# A nanobody against a CsbD-like protein

A tyrosine sits near the end of a helix in the target, a CsbD-like domain-containing protein from Nitrosomonadales. It belongs to a site made of helices and loops, with acidic side chains along its edges. What should a nanobody bring to such a surface?

Target sequence: MNWDHIENNWDDFKGKIKQNWTEISDQQLEMVAGKRDRFARVIQRTYHIGPSEAELQLSDWQNSQINIDGHFYARSPLLHKHF

Starting nanobody: EVQLLESGGGLVQPGGSLRLSCAASGRTSSAKIMGWFRQAPGKGREFVATIRKYGSSTYYGDSVKGRFTISRDNSKNTAYLQMNSLRAEDTAVYYCAASRNYIRLDSGPDEYHYWGQGTQVTVSS

Predicted starting complex, target first:
């Protein structure tokens, strides 16, 4: 899933993020406001990890939201999403 | 069903070494963090070491720092604890734990929902 979609629907993704990164607060997510670079910095500071490790976590999560790389299902309406 | 399986425990002399393994399967094969806790008789579970799946970040309890090394082979879904310079006070049941969520590396046992059955480590002459 591309980040423009995540940013534009930030309120929908905040709940998923809190379940996946249990130490990130609502206040921090409001400050992030869907910006990928701000979210990466919040991960780094909250979990005391470097930029490379935060990027690995963030990329893994982003790719898990819907993968367009050949995991298309015949039944899926996902053809209308930008993959 | 067993999702975390510890192995490698045993009897060792003081100053000796052991390597523990924890094989993750099922829901724990994608764990974001794995770690080791230990429980000596009459005590609670003590934090030993944790490792993240990505980026190799680790954290150690003060009593084991410099002597123990945690590592992880993601291709085998297995975490390892290399225990060197073992002492009598290291005698305990060692438990593997896993989280499917990103928690802090220094999180306590209450933050882990997946646990192995434990493997006994005894350090004695």
């Amino acid at each position: 899933m591309n980040w423009d979609h995540i940013e534009n629907n930030w309120d929908d993704f905040k709940g998923k993020i809190k379940q996946n990164w249990t130490e990130i607060s609502d206040q921090q997510l409001e400050m992030v406001a869907g910006k990928r670079d701000r979210f990466a910095r919040v991960i780094q500071r909250t979990y005391h990890i470097g930029p490379s490790e935060a990027e690995l976590q963030l990329s893994d999560w982003q790719n898990s939201q819907i993968n367009i790389d050949g995991h298309f299902y015949a039944r899926s309406p996902l053809l209308h999403k930008h993959f | 069903e067993v999702q975390l399986l510890e192995s490698g425990g045993g009897l060792v002399q003081p100053g000796g070494s052991l390597r523990l393994s924890c094989a993750a399967s099922g829901r724990t094969s994608s764990a974001k963090i794995m770690g080791w806790f230990r429980q000596a008789p009459g005590k609670g579970r003590e934090f030993v070491a944790t490792i993240r799946k990505y980026g190799s970040s680790t954290y150690y309890g003060d009593s084991v720092k410099g002597r123990f090394t945690i590592s992880r082979d993601n291709s085998k879904n297995t975490a390892y604890l290399q225990m060197n310079s073992l002492r009598a006070e290291d005698t305990a049941v060692y438990y593997c734990a896993a989280s499917r969520n990103y928690i802090r590396l220094d999180s306590g046992p209450d933050e882990y929902h997946y646990w192995g059955q434990g493997t006994q480590v005894t350090v004695s002459s």

All structures and binding effects here come from computation, so they are predictions and not laboratory observations. Numbering runs sequentially along each chain and follows no antibody scheme.

The nanobody's CDR3 loop lies against target residues N20 to E23 and the tyrosine, Y47. Its CDR2 loop faces the helix carrying E53, L56, Q57 and D60. Each candidate makes one replacement in the template, the best design so far, and is compared with it. The replaced residue always belongs to the binder.

## CDR3 and the target's loops

What happens with R104I? The binder's arginine rests against target E23 and hydrogen bonds to H48 and the backbone of T46. Predicted binding is reduced, and the complex cannot be placed with confidence. Isoleucine has neither the reach nor the hydrogen bond donors of arginine, and the positive charge beside E23 is gone, which may explain the loss.

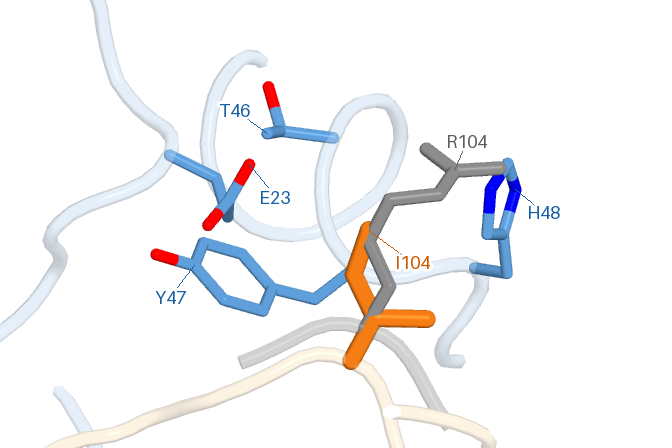
R104I beside target E23, T46, Y47 and H48, with the old side chain gray, the new one orange and the target's residues blue. In every panel, a dashed line is a polar contact in that particular model; the text counts only contacts that most of the models share.

How does E111P fare? The binder's glutamate lies close to target E23, one negative charge near another. Predicted binding is essentially unchanged, and the template stays. The candidate has no reliable pose to inspect. Any relief from repulsion may be small, or offset by the constraint proline puts on the backbone.

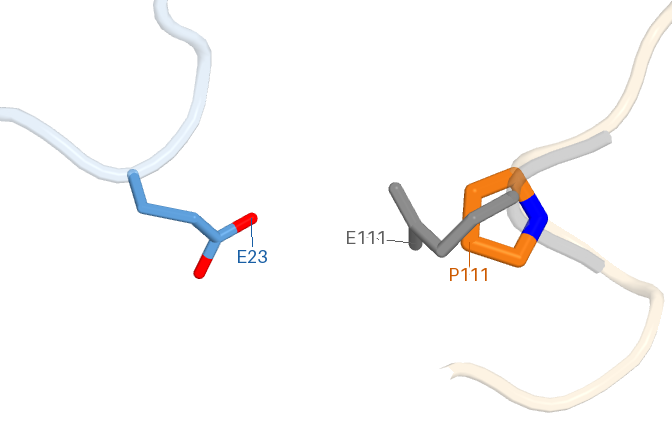
E111P near target E23.

What does Y102K do? The binder's tyrosine nestles against target N20, W21, Y47 and Q57, while its backbone hydrogen bonds to Y47 and to the backbones of N20 and T22. The candidate is a poorer predicted binder, with no convincing pose. A flexible, charged lysine is probably ill suited to a spot lined partly by aromatic rings.

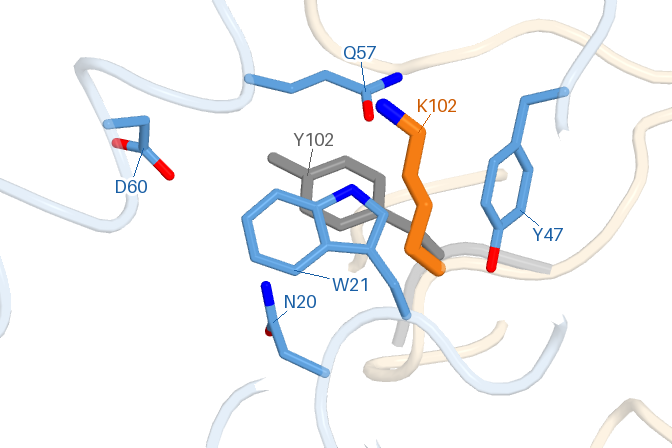
Y102K laid onto the earlier design's pose, with target N20, W21, Y47, Q57 and D60.

And Y102T, which puts a small, uncharged residue against the same target N20, W21, Y47 and Q57? The predicted effect is negative, and again the pose is uncertain. Threonine keeps a hydroxyl but is likely too short to cover the surface that the ring covers. The starting design remains the template.

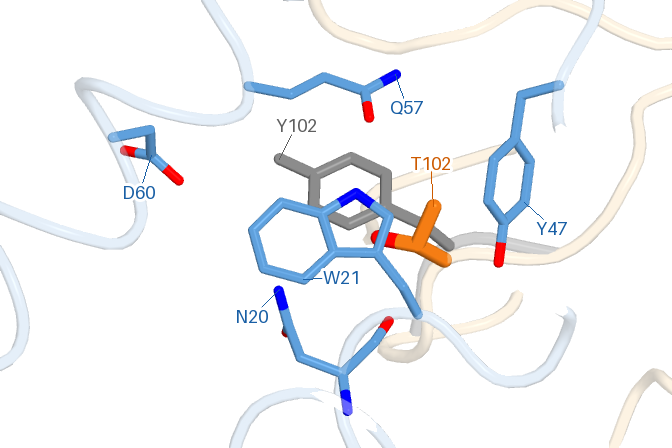
Y102T laid onto the earlier design's pose, with target N20, W21, Y47, Q57 and D60.

## CDR2 near I49 and E53

What follows from R52Y? The binder's arginine leans on target Y47 and forms a salt bridge with E53. The replacement is expected to enhance affinity greatly, and it enters the template. The new tyrosine lies against target I49, while binder R104 loses its hydrogen bond to H48. A ring on a nonpolar side chain may be worth more here than the salt bridge, since charged groups at a surface have water competing for them.

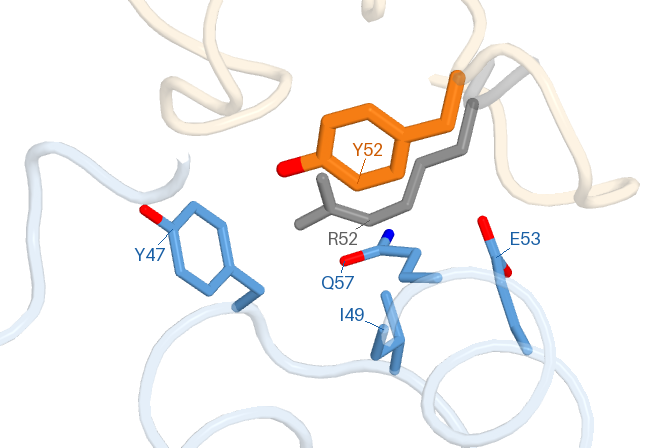
R52Y with target Y47, I49, E53 and Q57.

What about S57R, where the binder's serine hydrogen bonds to target E53? Predicted binding is sharply reduced. Yet the arginine touches I49, hydrogen bonds to the backbone of H48 and reaches E53 through its own backbone. Elsewhere, binder N101 bonds to the backbone of target Q19, and R104 regains H48. These contacts do not explain the drop, though a long side chain may be costly to fit where serine sits easily.

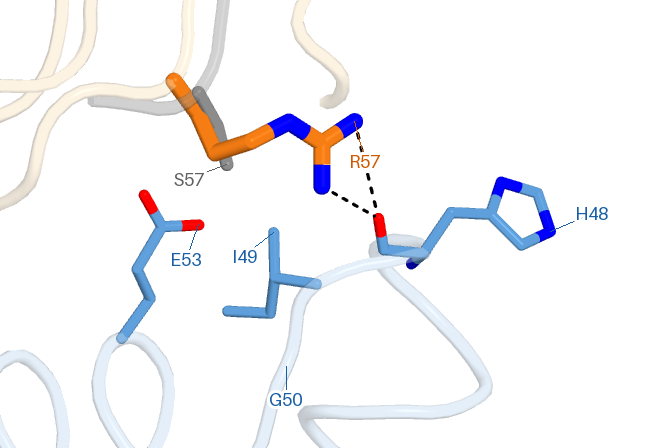
S57R with target H48, I49, G50 and E53.

## CDR3 around N20, W21 and T22

How does the template respond to Y102L? The binder's tyrosine still sits among target N20, W21, Y47 and Q57, with backbone hydrogen bonds to N20, T22 and Y47. The candidate is far inferior by the score and yields no trustworthy pose. Leucine is hydrophobic but lacks a flat ring, so hydrophobicity alone seems insufficient.

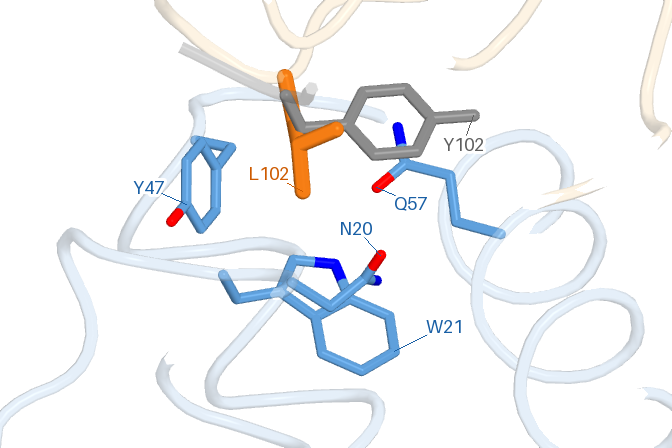
Y102L with target N20, W21, Y47 and Q57.

One position earlier, what comes of N101D? The binder's asparagine lies against target T22. The predicted effect is strongly negative, and the binding arrangement becomes uncertain. Aspartate is nearly the same size, which points to chemistry: a negative charge may be unwelcome so close to the target's loop, where T22 is followed by the acidic E23.

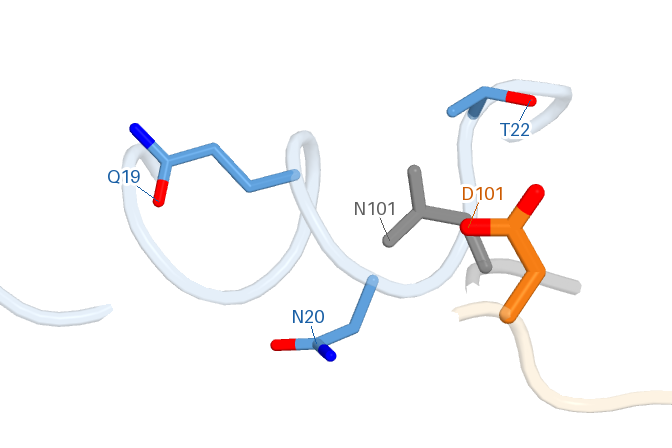
N101D with target Q19, N20 and T22.

Does I103Q make a difference? The binder's isoleucine only grazes target T22 and Y47. The replacement is expected to reduce affinity. Glutamine brushes the same residues and also E23, so the contacts offer little explanation. Perhaps a branched, nonpolar side chain helps hold the shape of CDR3.

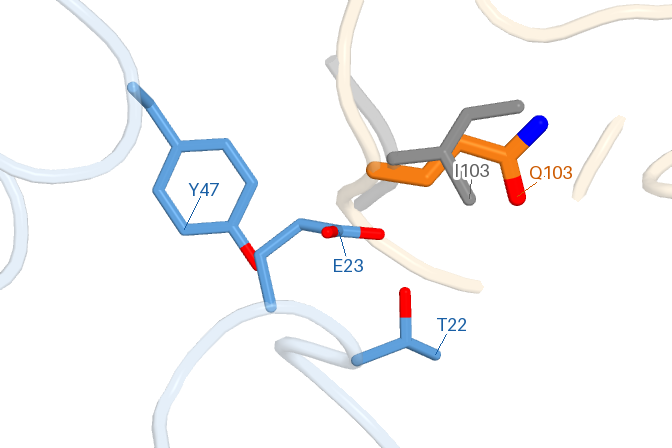
I103Q with target T22, E23 and Y47.

What of Y102M, replacing the ring that meets target N20, W21, Y47 and Q57? This is a much poorer predicted binder, and no dependable pose emerges. Methionine can adapt to many hydrophobic pockets, but it probably cannot reproduce the broad, rigid face of tyrosine.

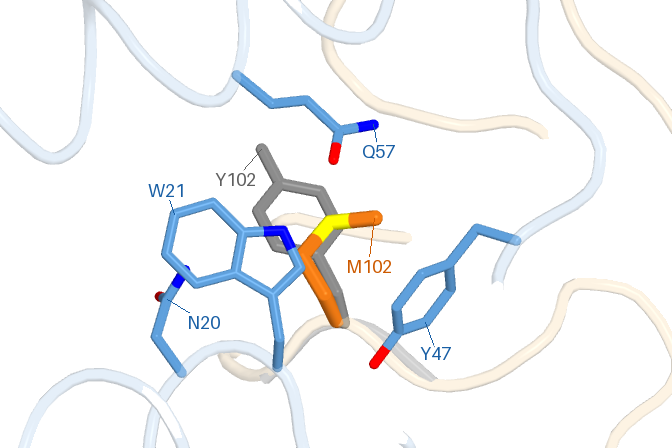
Y102M with target N20, W21, Y47 and Q57.

Where does N101G lead, removing the binder side chain that rests on target T22? Predicted binding is improved, and the template now carries R52Y+N101G. Glycine makes only glancing contact with Q19, N20 and T22. Binder R104 settles against Y47 and recovers its hydrogen bond to H48, while Y52 leaves I49. Glycine adds no charge and permits backbone angles that other residues resist, so it may let CDR3 seat itself more comfortably.

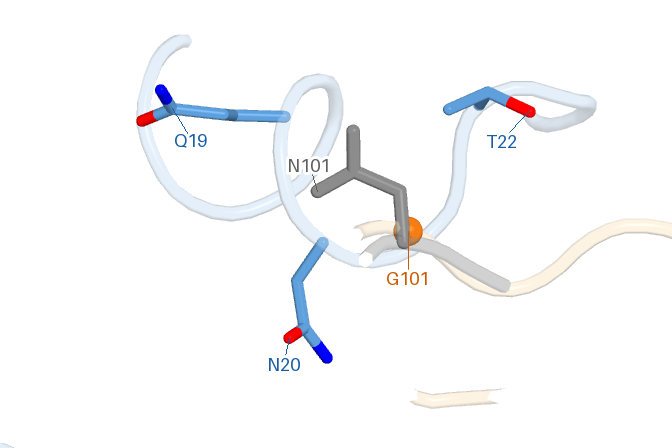
N101G with target Q19, N20 and T22.

On this template, what is the effect of Y102W? The tyrosine retains its contacts with target N20, W21, Y47 and Q57, along with its backbone hydrogen bonds. The candidate is inferior by the score. Tryptophan touches the same residues but loses the backbone bonding to T22. Binder K53 gains a salt bridge with target D60, and binder S57 stops resting against E53. The larger ring may push the loop slightly out of register.

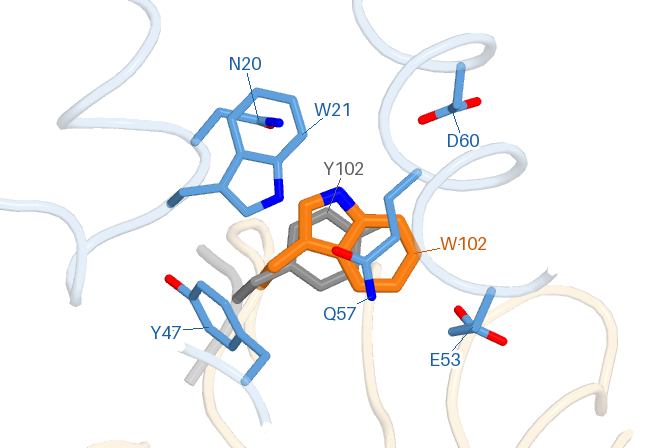
Y102W with target N20, W21, Y47, E53, Q57 and D60.

## CDR2 along the helix from E53 to D60

What does Y52W bring? In the present template, the binder's tyrosine lies against target E53. The predicted effect is negative by a wide margin, with no credible pose. Tyrosine outscores both arginine and tryptophan at this position, which suggests room for a single ring but not for a fused pair.

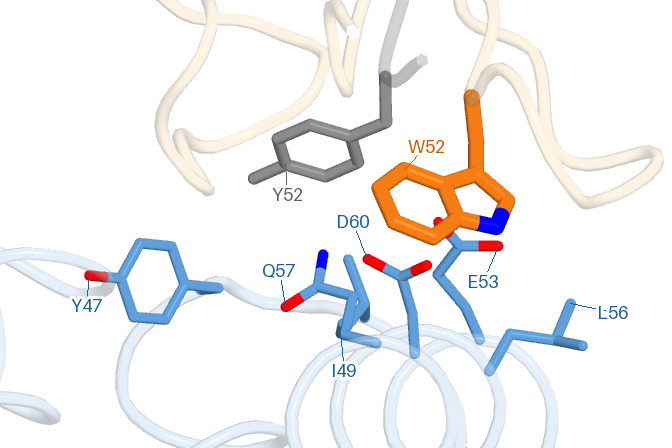
Y52W with target Y47, I49, E53, L56, Q57 and D60.

What happens with S56R, where the binder's serine makes only faint contact with target E53? Predicted binding stays about level, and the replacement is not kept. Arginine also just skims E53 and forms no salt bridge. The side chain probably points mostly into solvent, where its charge adds little.

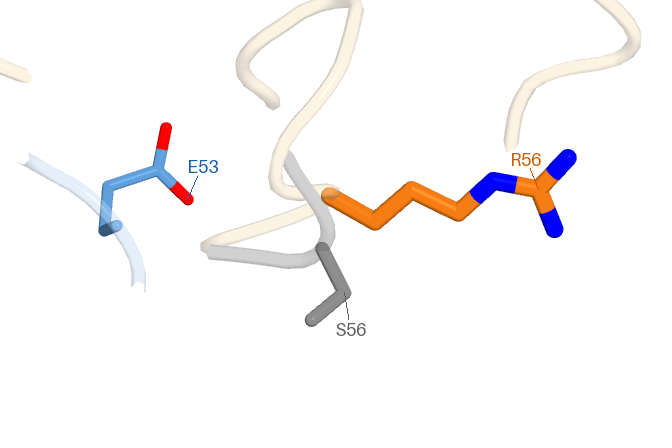
S56R near target E53.

And how does Y54L turn out? The binder's tyrosine now rests against target D60. The candidate is a better predicted binder, so the template becomes R52Y+Y54L+N101G. Leucine keeps the contact with D60, while binder Y52 no longer lies against E53. The contacts give no clear reason for the gain, although a smaller side chain may fit more easily along the helix.

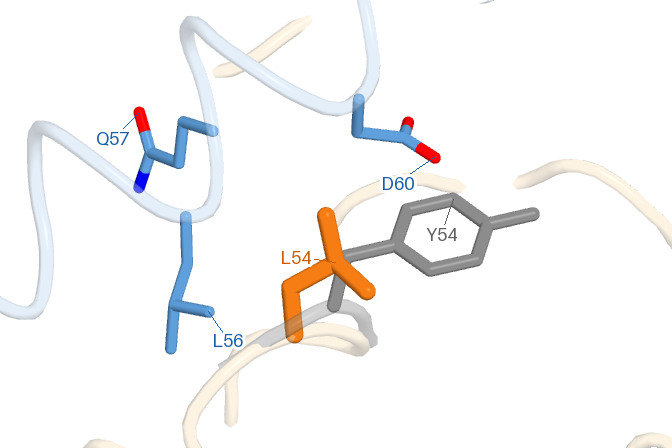
Y54L with target L56, Q57 and D60.

## CDR3 beside Y47

What does I103V change? The binder's isoleucine sits at the fringe of target T22, E23 and Y47. The predicted effect is roughly neutral, so isoleucine stays. Valine touches the same residues just as lightly, and E23 picks up hydrogen bonds from binder S107 and the backbone of R104, with no evident benefit. Alongside the glutamine result, this suggests that a branched, nonpolar residue suits the position, whatever its exact length.

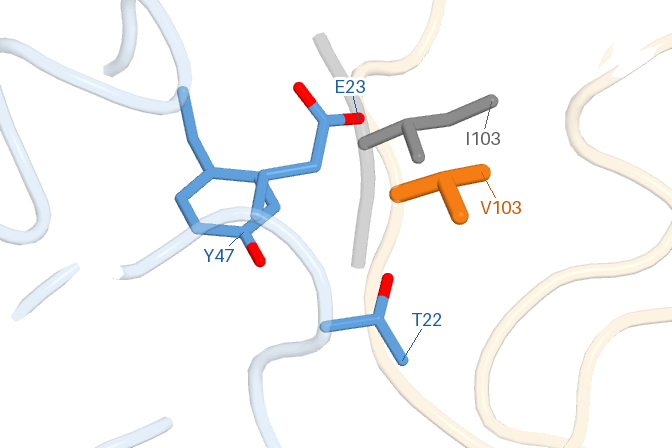
I103V with target T22, E23 and Y47.

How does Y102L behave now that the template also carries Y54L+N101G? The tyrosine still meets target N20, W21, Y47 and Q57 and makes its backbone hydrogen bonds. Predicted binding is reduced, though less steeply than before. This time leucine is modelled with all the same contacts. The newer template may hold the loop in place better, but touching the same residues is apparently not the same as fitting them as well as a ring does.

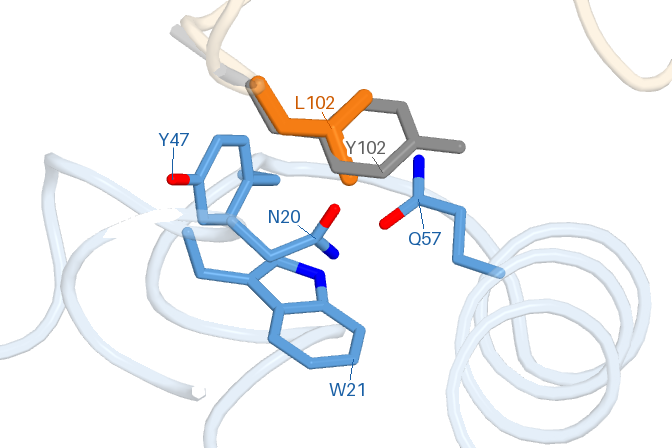
Y102L in the newer template, with target N20, W21, Y47 and Q57.

What results from Y102E, in that same cluster of target N20, W21, Y47 and Q57? It is expected to reduce affinity severely, and the pose is no longer secure. Glutamate gives up the ring and brings a negative charge near the target's acidic helix, and both probably count against it.

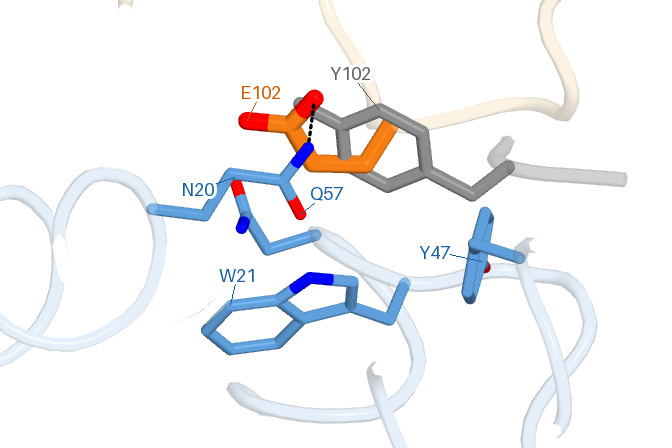
Y102E with target N20, W21, Y47 and Q57.

## The resulting complex

The best design carries R52Y+Y54L+N101G. It is far superior to the start by the score, and its interface is predicted with confidence.

Final nanobody: EVQLLESGGGLVQPGGSLRLSCAASGRTSSAKIMGWFRQAPGKGREFVATIYKLGSSTYYGDSVKGRFTISRDNSKNTAYLQMNSLRAEDTAVYYCAASRGYIRLDSGPDEYHYWGQGTQVTVSS

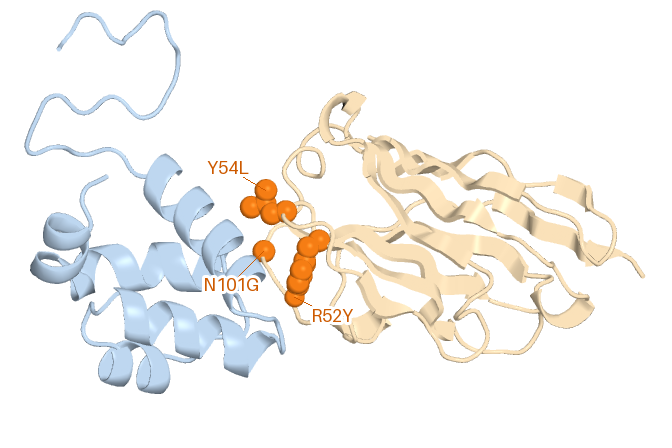
The whole final complex, with the target pale blue, the binder pale orange and the side chains that differ from the start shown as orange spheres.

In this model, binder Y102 keeps its packing and backbone hydrogen bonds, and R104 rests on target Y47. Binder K32, which starts in a salt bridge with D60, now hydrogen bonds to N20. Binder L54 lies against D60, S57 hydrogen bonds to E53, and E111 remains near E23.

## What the target wants

The predictions favor, above all, tyrosine at binder position 102, set among target N20, W21, Y47 and Q57 with its backbone paired to N20 and T22. Charged, small, aliphatic and larger aromatic substitutes all score lower. Around it, they favor glycine at 101, a branched nonpolar residue at 103 and arginine over isoleucine at 104.

In CDR2, the predictions favor tyrosine at 52, even though its modelled contacts shift from one design to the next, leucine at 54 against D60, and serine at 57 bonded to E53. Positions 56 and 111 appear indifferent to the replacements tried.

They argue against acidic residues at 101 and 102, tryptophan at 52 and arginine at 57. Although the site has acidic edges, adding positive charge brings no predicted gain in these candidates, and side chains of the appropriate size and shape seem to matter more than extra polar contacts.